# Substitutions in an antibody Fv against RsbW

The starting design is an antibody Fv modelled against the strands and nearby loops of the anti-sigma-F factor RsbW from Mycobacteriaceae.

Target: MTETHTAPSGSHADDRSLTFQTAARLDNLAMIRTVVAAAATLDDADMDTVADLKLATDEACTRLIRASVPEATLTVRLDFHSDRLGIVAFTNCLPGEVFPLDSFSWHVLSSLVDHVETFEEDDPTGSARRIVGVTMITGRDATAAVQVAHG

Starting design: VH: QVQLVQSGAEVKKPGSSVKVSCKASGYTFNIHAMNWVRQAPGQGLEYLGIIEIIYDTPNYNEKFKGRVTITADKSTSTAYMELSSLRSEDTAVYYCARDGFLNFFPGKAMEVWGQGTMVTVSS VL: DVVMTQSPLSLPVTLGQPASISCRSSQSVVDGDGDNGLYWFQQRPGQSPRRLIYQVSNLASGVPDRFSGSGSGTDFTLKISRVEAEDVGVYYCMQGRGYPITFGQGTKLEIK

In silico complex, binder last:
């Protein structure tokens, strides 16, 4: 379990994150879903939220894996805030659109979480391959975090 | 092509506030963090704080907590730093500097700096 | 806070000669994989800081190979193999592993 060291120290007592990596392979999807579900459950997310995050994670990671370069590593980060949960997934991808606008995948993700945003970056390790990722954010029943951060 | 363009120089009276802007272009603003650093004339670099833009979560150097406010406007790709209760010791050049994506990419940490904003506090 | 201590604070050097700047942290800035969040910056007179080295020893884009970084744990070194006139400025180490981020006091490099 990784805590934030070089970035903002959370001012809220319960903020934490988890990052893990797997080979970008479809046969790892079950493990990825299980980790996400377990982490969200232990963070007291309700059953509907856990189910939605499982489906969103599965859809997002399936698309990323299918677009990935050979031997790619898939990275998944979960962020737990008092008022929301965030999931970021990314890998090195072959040329092409991974999440085309108005695609079935885009609509599925948009229906399951409150915010979906895709991104593309140059690989910071100097690889000629680009990184493609998705950020998914959903709210939680947490009125106590109102006024902690600017929103 | 990553660029950070800061607002112009300011002259302020003690006790007032200043708000410096930092307009970003050439990258995905929301998934990166923005740092703020200052440098008093003839002095070294001093860290003020950071904002994790995707979560709108600022964190401040405790030395400045209570006087500094760091924000971002996602729609304009602009970060802001506001320093209140200004004193003559706050006279400095203020810099924004882009940090890496959610702390995943230290190789991109503070790679791009704004041009600096001189803030002069004089009575 | 992690205190970053640079030595020397003033470094007069003859053109073409090597230069070496030391940086020590009050706590280890290395993670369990051996990676260090240690950075070096150059600030030429009147300019914004420029990143030279990231993660101890990696040259940033556009930085000449006469610059090199080394070290681990708490002790780090920036070396310039042959000082050129354009190298005049102030050099800062920075740690990015602990919060808040902290800088060394700076080393002013001058040509004798």
């Amino acid at each position: 379990m990784t805590e934030t060291h070089t970035a903002p120290s959370g001012s809220h007592a319960d903020d934490r994150s988890l990052t893990f990596q797997t080979a970008a392979r479809l046969d790892n999807l079950a493990m990825i879903r299980t980790v996400v579900a377990a982490a969200a459950t232990l963070d007291d997310a309700d059953m509907d939220t856990v189910a939605d995050l499982k489906l969103a994670t599965d859809e997002a990671c399936t698309r990323l894996i299918r677009a990935s370069v050979p031997e790619a590593t898939l990275t998944v980060r979960l962020d737990f805030h008092s008022d929301r949960l965030g999931i970021v997934a990314f890998t090195n991808c072959l040329p092409g659109e991974v999440f085309p606008l108005d695609s079935f995948s885009w609509h599925v993700l948009s229906s399951l979480v409150d915010h979906v945003e895709t991104f593309e970056e140059d690989d910071p390790t100097g690889s000629a391959r680009r990184i493609v990722g998705v950020t998914m954010i959903t709210g939680r029943d947490a009125t106590a975090a109102v006024q902690v951060a600017h929103g | 092509q990553v660029q950070l363009v800061q607002s112009g120089a300011e002259v302020k009276k003690p006790g007032s506030s200043v708000k410096v802007s930092c307009k970003a272009s050439g990258y995905t603003f929301n998934i990166h963090a923005m740092n703020w650093v200052r440098q008093a004339p003839g002095q070294g670099l001093e860290y003020l704080g950071i904002i994790e833009i995707i979560y709108d979560t600022p964190n401040y150097n405790e030395k400045f907590k209570g006087r500094v406010t760091i924000t971002a406007d996602k729609s304009t790709s602009t970060a802001y730093m506001e320093l209140s209760s200004l004193r003559s010791e706050d006279t400095a050049v203020y810099y924004c500097a882009r940090d890496g994506f959610l702390n995943f990419f230290p190789g991109k940490a503070m790679e791009v700096w704004g041009q600096g904003t001189m803030v002069t506090v004089s009575s | 806070d992690v205190v970053m201590t640079q030595s020397p604070l003033s470094l007069p050097v003859t053109l073409g000669q090597p230069a070496s700047i030391s940086c020590r942290s009050s706590q280890s800035v290395v993670d369990g994989d051996g990676d260090n969040g240690l950075y070096w910056f150059q600030q030429r007179p009147g300019q914004s800081p420029r990143r030279l080295i990231y993660q101890v020893s990696n040259l940033a884009s556009g930085v000449p190979d006469r610059f090199s970084g080394s070290g681990s744990g708490t002790d780090f070194t920036l070396k310039i193999s042959r000082v050129e006139a354009e190298d005049v400025g102030v050099y800062y180490c920075m740690q990015g592993r602990g919060y808040p981020i902290t800088f060394g006091q700076g080393t002013k490099l001058e040509i004798k």

H: and L: mark the heavy and light chains, and target residues have no prefix. Numbering is sequential along each chain. CDR-H1 sits by Glu117, Phe119 and Glu121, CDR-H2 by Asp79, His81 and Thr135, and CDR-H3 around Phe90, while CDR-L3 meets Pro8. All structures and binding outcomes here are predicted, not measured.

## H:Tyr55→Ser + H:Phe104→Arg

In this variant, predicted recognition of the target is much poorer than at the start. H:Tyr55 originally hydrogen-bonds to Asp79 and lies against His81, Gly86 and Ile137, while H:Phe104 covers Thr19, Thr75 and Phe90. The variant cannot be placed reliably, so lost aromatic packing is only a plausible cause.

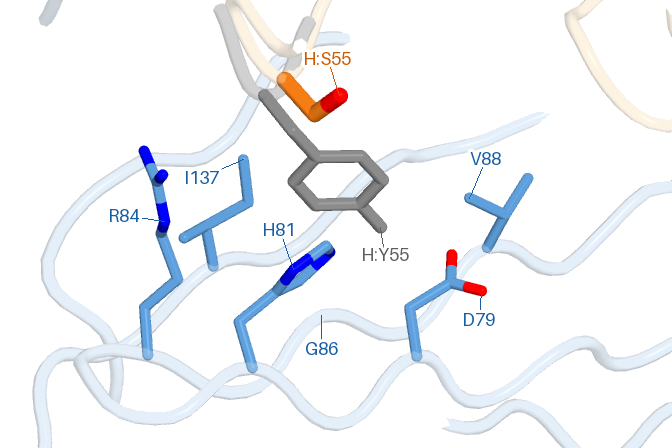
H:Tyr55→Ser overlaid on the earlier pose, with the old side chain gray, the new one orange and target residues including Asp79, His81 and Ile137 blue. Here and below, any dashes link polar atoms that lie close in one sampled model; the text counts only contacts that most of the models share.

## H:Ile31→Asp + H:Phe104→Leu

The computed verdict on this pair: destabilizing for binding. H:Asp31 keeps isoleucine's contact with Phe119 but puts a negative charge beside Glu121, which probably repels it. H:Leu104 also loses the ring's contacts, so either substitution could be responsible.

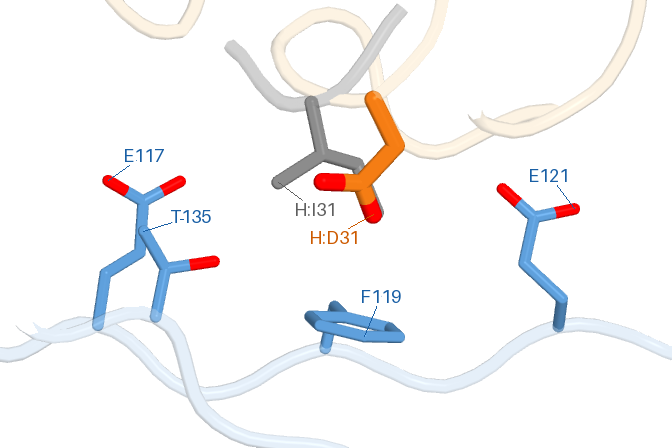
H:Ile31→Asp beside Phe119 and Glu121.

## H:Ile31→Leu + H:Glu52→Asn

This variant is predicted to bind about as tightly as the current lead, still the starting design. H:Leu31 retains Phe119 but leaves Glu121, and H:Asn52 gives up a marginal contact with Arg77. As the pose moves, new CDR-H3 packing against Phe90 and Ile131 may offset H:Ile54 leaving Thr135.

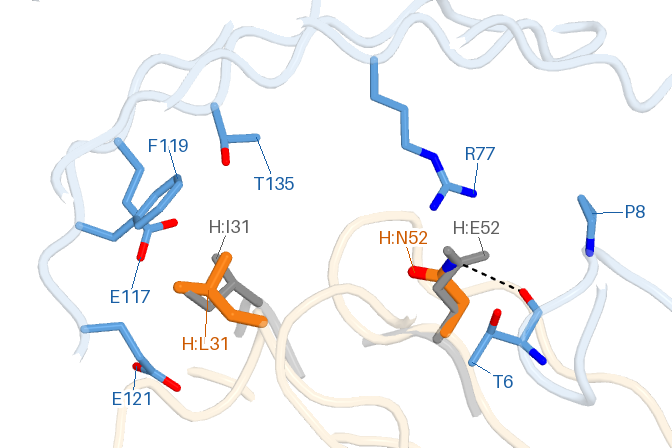
H:Ile31→Leu + H:Glu52→Asn with Arg77, Phe119 and Glu121.

## H:Lys108→Pro + L:Arg97→Ala

Set against the current lead, this variant is indistinguishable in predicted binding. H:Lys108's packing against Pro124 and L:Arg97's faint contact with Thr6 disappear, while H:His32 settles against Glu121. Neither positive charge seems essential.

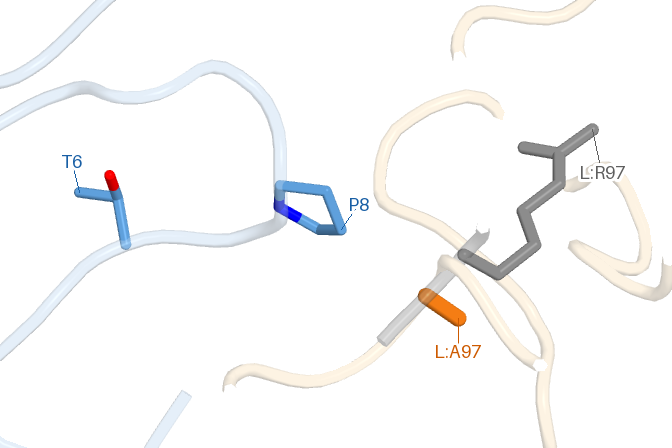
L:Arg97→Ala near Thr6 and Pro8.

## H:Ile54→Ala + H:Asp56→Tyr

With these substitutions, modelled recognition is poorer. H:Ile54 rests on Thr135, whereas alanine only grazes Ile137. Neither residue at H:56 makes a lasting contact, so the loss of hydrophobic bulk at H:54 is the likelier explanation.

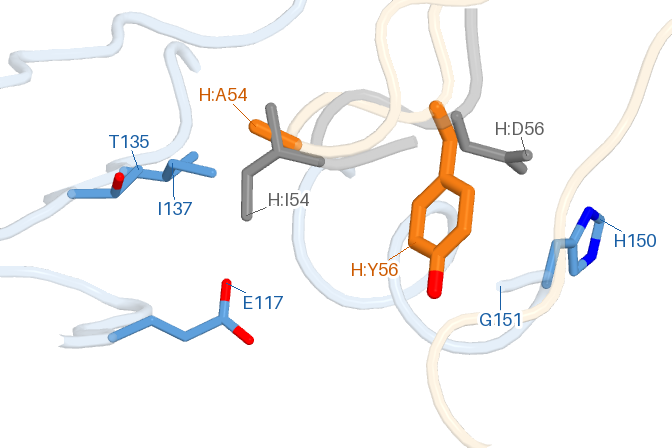
H:Ile54→Ala + H:Asp56→Tyr with Thr135 and Ile137.

## H:Ile54→Leu + L:Tyr99→Ser

Predicted verdict: stabilizing for binding, and this variant becomes the current lead. H:Leu54 keeps Thr135 and also reaches Ile137. L:Ser99 trades tyrosine's packing against Pro8 for glancing contacts with Pro8, Ser9 and Gly10. Leucine's branching may fit the strand better, though the two effects are not separated.

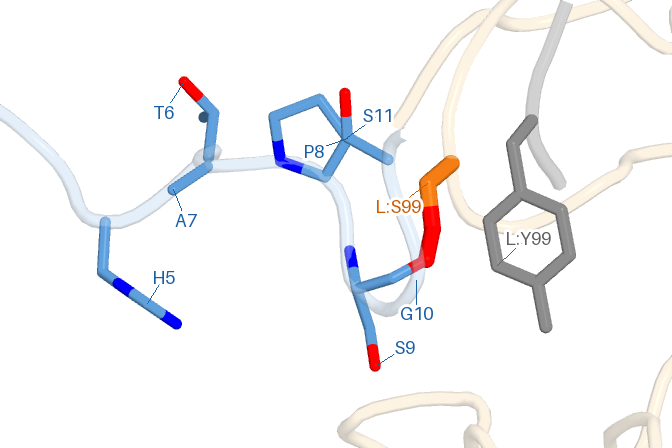
L:Tyr99→Ser beside Pro8, Ser9 and Gly10.

## H:Asn59→Asp + H:Phe104→Pro

By prediction, this variant may well bind as tightly as the current lead. H:Asp59 loses asparagine's contact with Gly10. H:Phe104, which lies against Arg77 in this lead, gives way to a proline that brushes Gln21, Thr75 and Phe90. The contacts do not explain why these losses are tolerated.

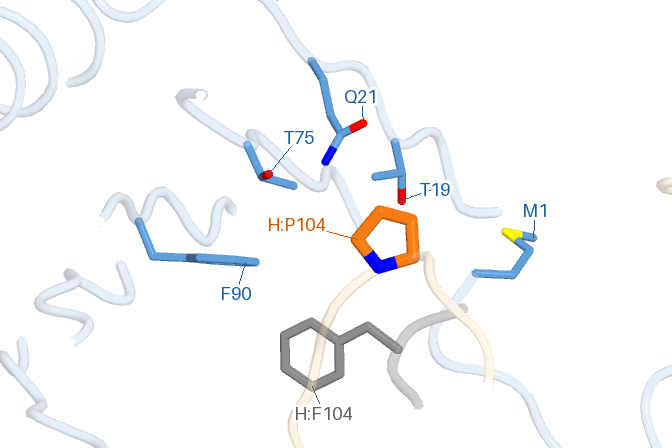
H:Phe104→Pro near Gln21, Thr75 and Phe90, with the old binder overlaid on the new pose.

## H:Asn30→Ser + H:Tyr55→Ser

Against the current lead, this variant's computed binding is far inferior. H:Ser30 preserves the hydrogen bond to Glu117. H:Ser55 merely skims His81 and Arg84, losing tyrosine's broad packing, its hydrogen bond to Asp79 and the backbone bond to Arg84. Serine is probably too short to fill this site.

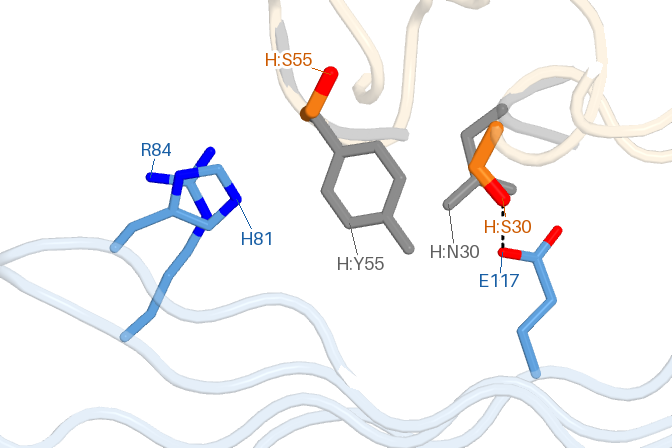
H:Asn30→Ser + H:Tyr55→Ser near His81, Arg84 and Glu117, with the old binder overlaid on the new pose.

## H:His32→Arg + H:Thr57→Arg

In this variant, predicted recognition is intact but no better. H:Arg32 turns a hydrogen bond with Glu121 into a salt bridge. H:Arg57 pairs with Asp15 and leans on His81, where threonine only grazed Arg84. Salt bridges on exposed surfaces often gain little over contact with water, which may apply here.

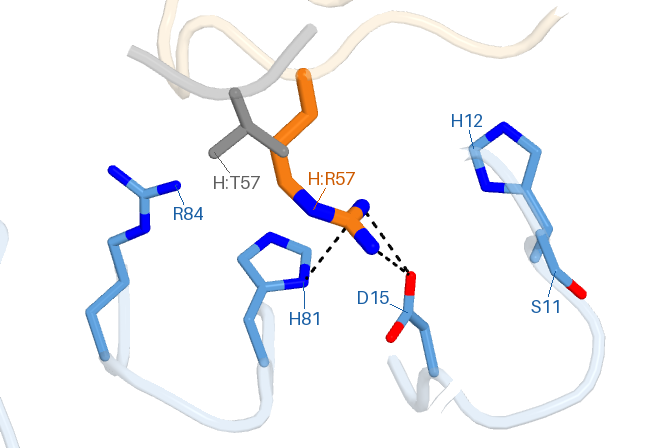
H:Thr57→Arg with Asp15, His81 and Arg84.

## H:Tyr55→Arg + H:Phe105→Leu

The modelled verdict: strongly destabilizing for binding. The substitutions remove the tyrosine bonded to Asp79 and the phenylalanine resting on Phe90. Arginine could in principle pair with Asp79, but no dependable pose emerges to show what either new residue does.

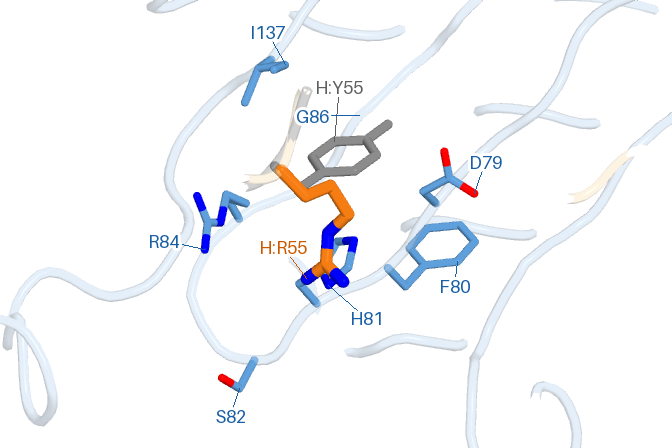
H:Tyr55→Arg overlaid on the earlier pose, near Asp79, His81 and Arg84.

## H:Thr28→Ser + H:Lys108→Gln

This variant is expected to bind more tightly than the current lead, and replaces it. H:Ser28 exchanges threonine's packing against Phe119 for hydrogen bonds, one to the Glu120 backbone and one from its own backbone to Glu121. H:Gln108 meets Pro124, where lysine had no stable contact in the preceding lead. Either change may contribute.

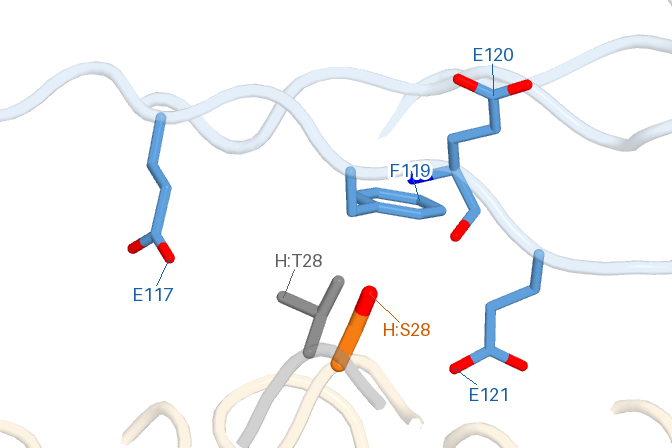
H:Thr28→Ser beside Phe119, Glu120 and Glu121.

## H:Tyr55→Phe + L:Ser99→Lys

Compared with the current lead, this variant has inferior predicted binding. H:Phe55 keeps the ring packing and backbone bond to Arg84 but lacks the hydroxyl that bonds to Asp79. L:Lys99 replaces a faint contact at Thr2 with packing against Gly10 and a hydrogen bond to the His12 backbone. The missing hydroxyl is a likely cause, although lysine cannot be ruled out.

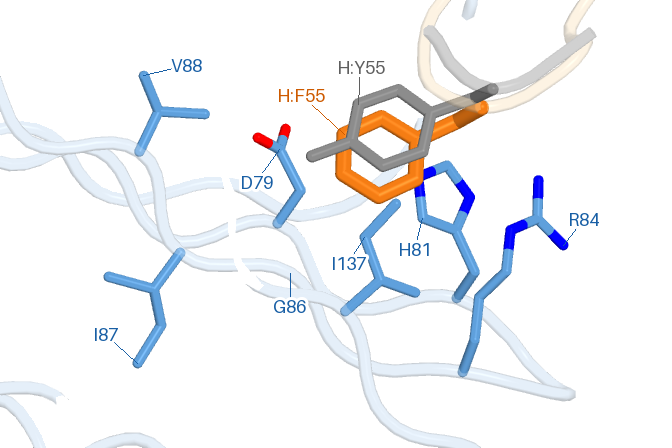
H:Tyr55→Phe with Asp79, His81, Arg84 and Ile137.

## H:Tyr55→His + H:Leu102→Gln

In this variant, computed recognition is much poorer. H:His55 maintains the hydrogen bonds to Asp79 and Arg84, but its smaller ring no longer covers Gly86 or Ile137. Polar H:Gln102 loses leucine's packing against Arg77 and Val88. The hydrogen bonds seem insufficient without the surrounding packing.

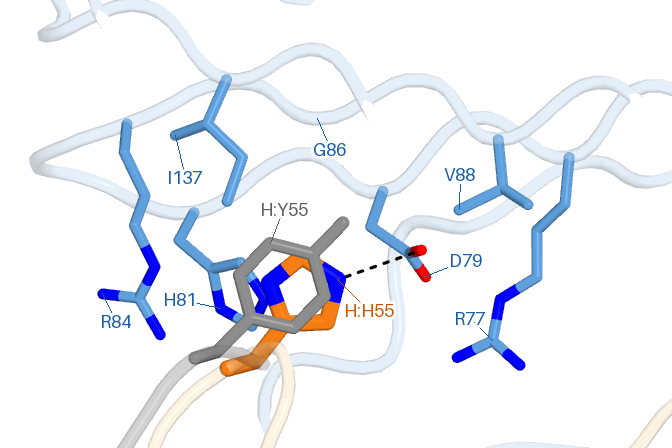
H:Tyr55→His with Asp79, His81, Gly86 and Ile137.

## H:Thr57→Glu + L:Ser99→Tyr

Predicted verdict: neutral for binding. H:Glu57 turns threonine's light contacts into a hydrogen bond with His81 and a salt bridge with Arg84, but repulsion from nearby Asp15 may cancel the benefit. The restored L:Tyr99 finds no lasting partner, where serine just brushed Thr2.

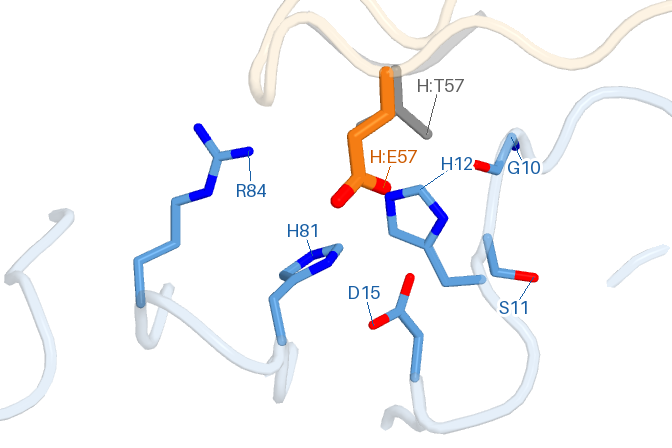
H:Thr57→Glu among Asp15, His81 and Arg84.

## H:Leu102→Gln + H:Phe104→Tyr

As modelled, this variant may well bind as tightly as the current lead. H:Gln102 leaves Val88 and scarcely reaches Arg77. H:Tyr104 keeps Phe90 but moves from Thr19, Thr75 and Arg77 to Asp123, Pro124 and Ile131, hydrogen-bonding to Asn92. These contacts may compensate for losing both leucine's packing and the salt bridge between H:Glu52 and Arg77.

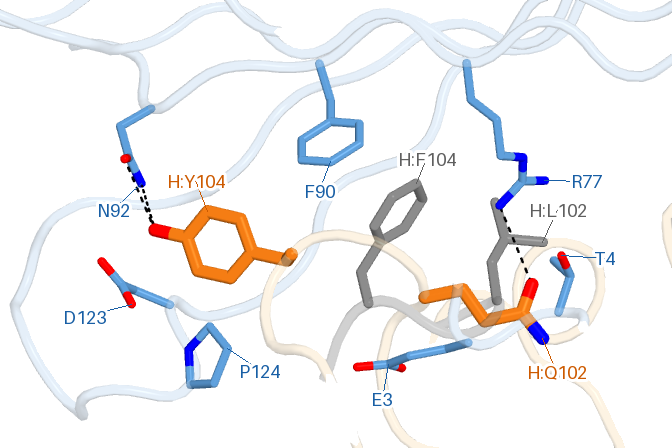
H:Leu102→Gln + H:Phe104→Tyr with Arg77, Phe90, Asn92 and Pro124.

## H:Ile31→His + H:Phe105→Tyr

Set against the current lead, this variant is superior in predicted binding and is carried forward. H:His31 keeps Phe119, adds packing against Glu117 and hydrogen-bonds to Thr135. H:Tyr105 stays on Pro124 and Thr125 but leaves Ile131. The pose also shifts, bringing H:Thr57 to His12 and H:Asn59 to Gly10, while H:Ser28 releases Glu120. Histidine's polar ring plausibly suits its mixed aromatic and polar surroundings, but its share of the gain is unknown.

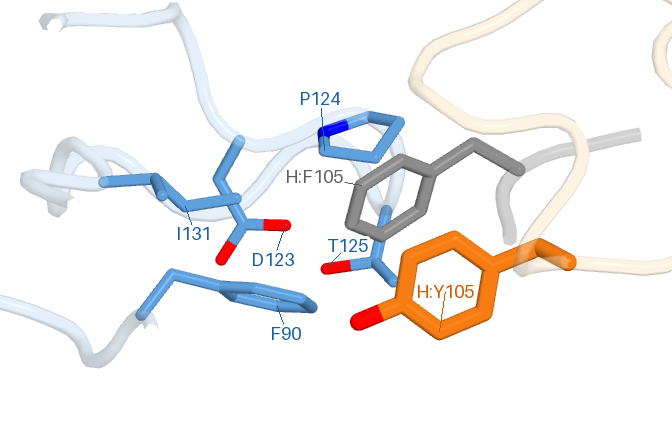
H:Phe105→Tyr near Pro124, Thr125 and Ile131.

## The final design

The best design overall carries H:Thr28→Ser + H:Ile31→His + H:Ile54→Leu + H:Phe105→Tyr + H:Lys108→Gln + L:Tyr99→Ser. Its predicted binding is far better than the starting design's, and its interface is modelled with confidence.

Final design: VH: QVQLVQSGAEVKKPGSSVKVSCKASGYSFNHHAMNWVRQAPGQGLEYLGIIEILYDTPNYNEKFKGRVTITADKSTSTAYMELSSLRSEDTAVYYCARDGFLNFYPGQAMEVWGQGTMVTVSS VL: DVVMTQSPLSLPVTLGQPASISCRSSQSVVDGDGDNGLYWFQQRPGQSPRRLIYQVSNLASGVPDRFSGSGSGTDFTLKISRVEAEDVGVYYCMQGRGSPITFGQGTKLEIK

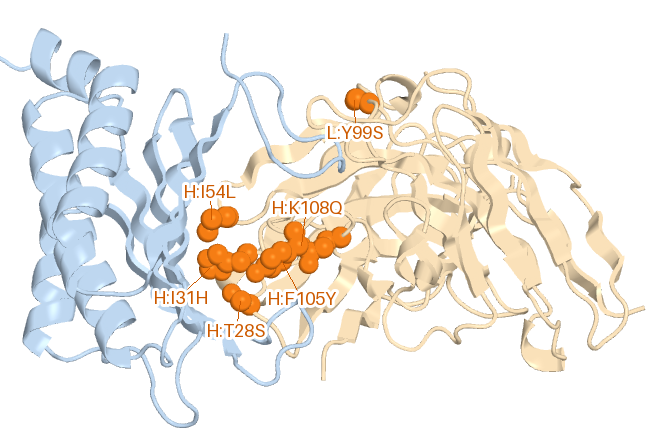
The final complex, with the target pale blue, the binder pale orange and side chains that differ from the start as orange spheres.

## What RsbW wants from a binder

The predictions most consistently favor tyrosine at H:55, with a hydroxyl for Asp79 and a ring spanning His81, Gly86 and Ile137. Every variant replacing it fares worse, though each carries a second substitution.

They also favor a bulky aliphatic residue at H:54 for Thr135 and Ile137, and hydrogen-bonding residues along CDR-H1: H:Asn30 for Glu117, H:His31 for Thr135, and H:Ser28 and H:His32 for Glu121. Hydrophobic H:Phe101, H:Leu102 and H:Phe104 surround Phe90, with H:Tyr105 on the Pro124 loop, although H:102 and H:104 tolerate change in some pairings.

The predictions argue against shrinking H:54 or H:55, or placing an acid at H:31 near Glu121. Salt bridges added at H:32 or H:57 bring no clear predicted gain.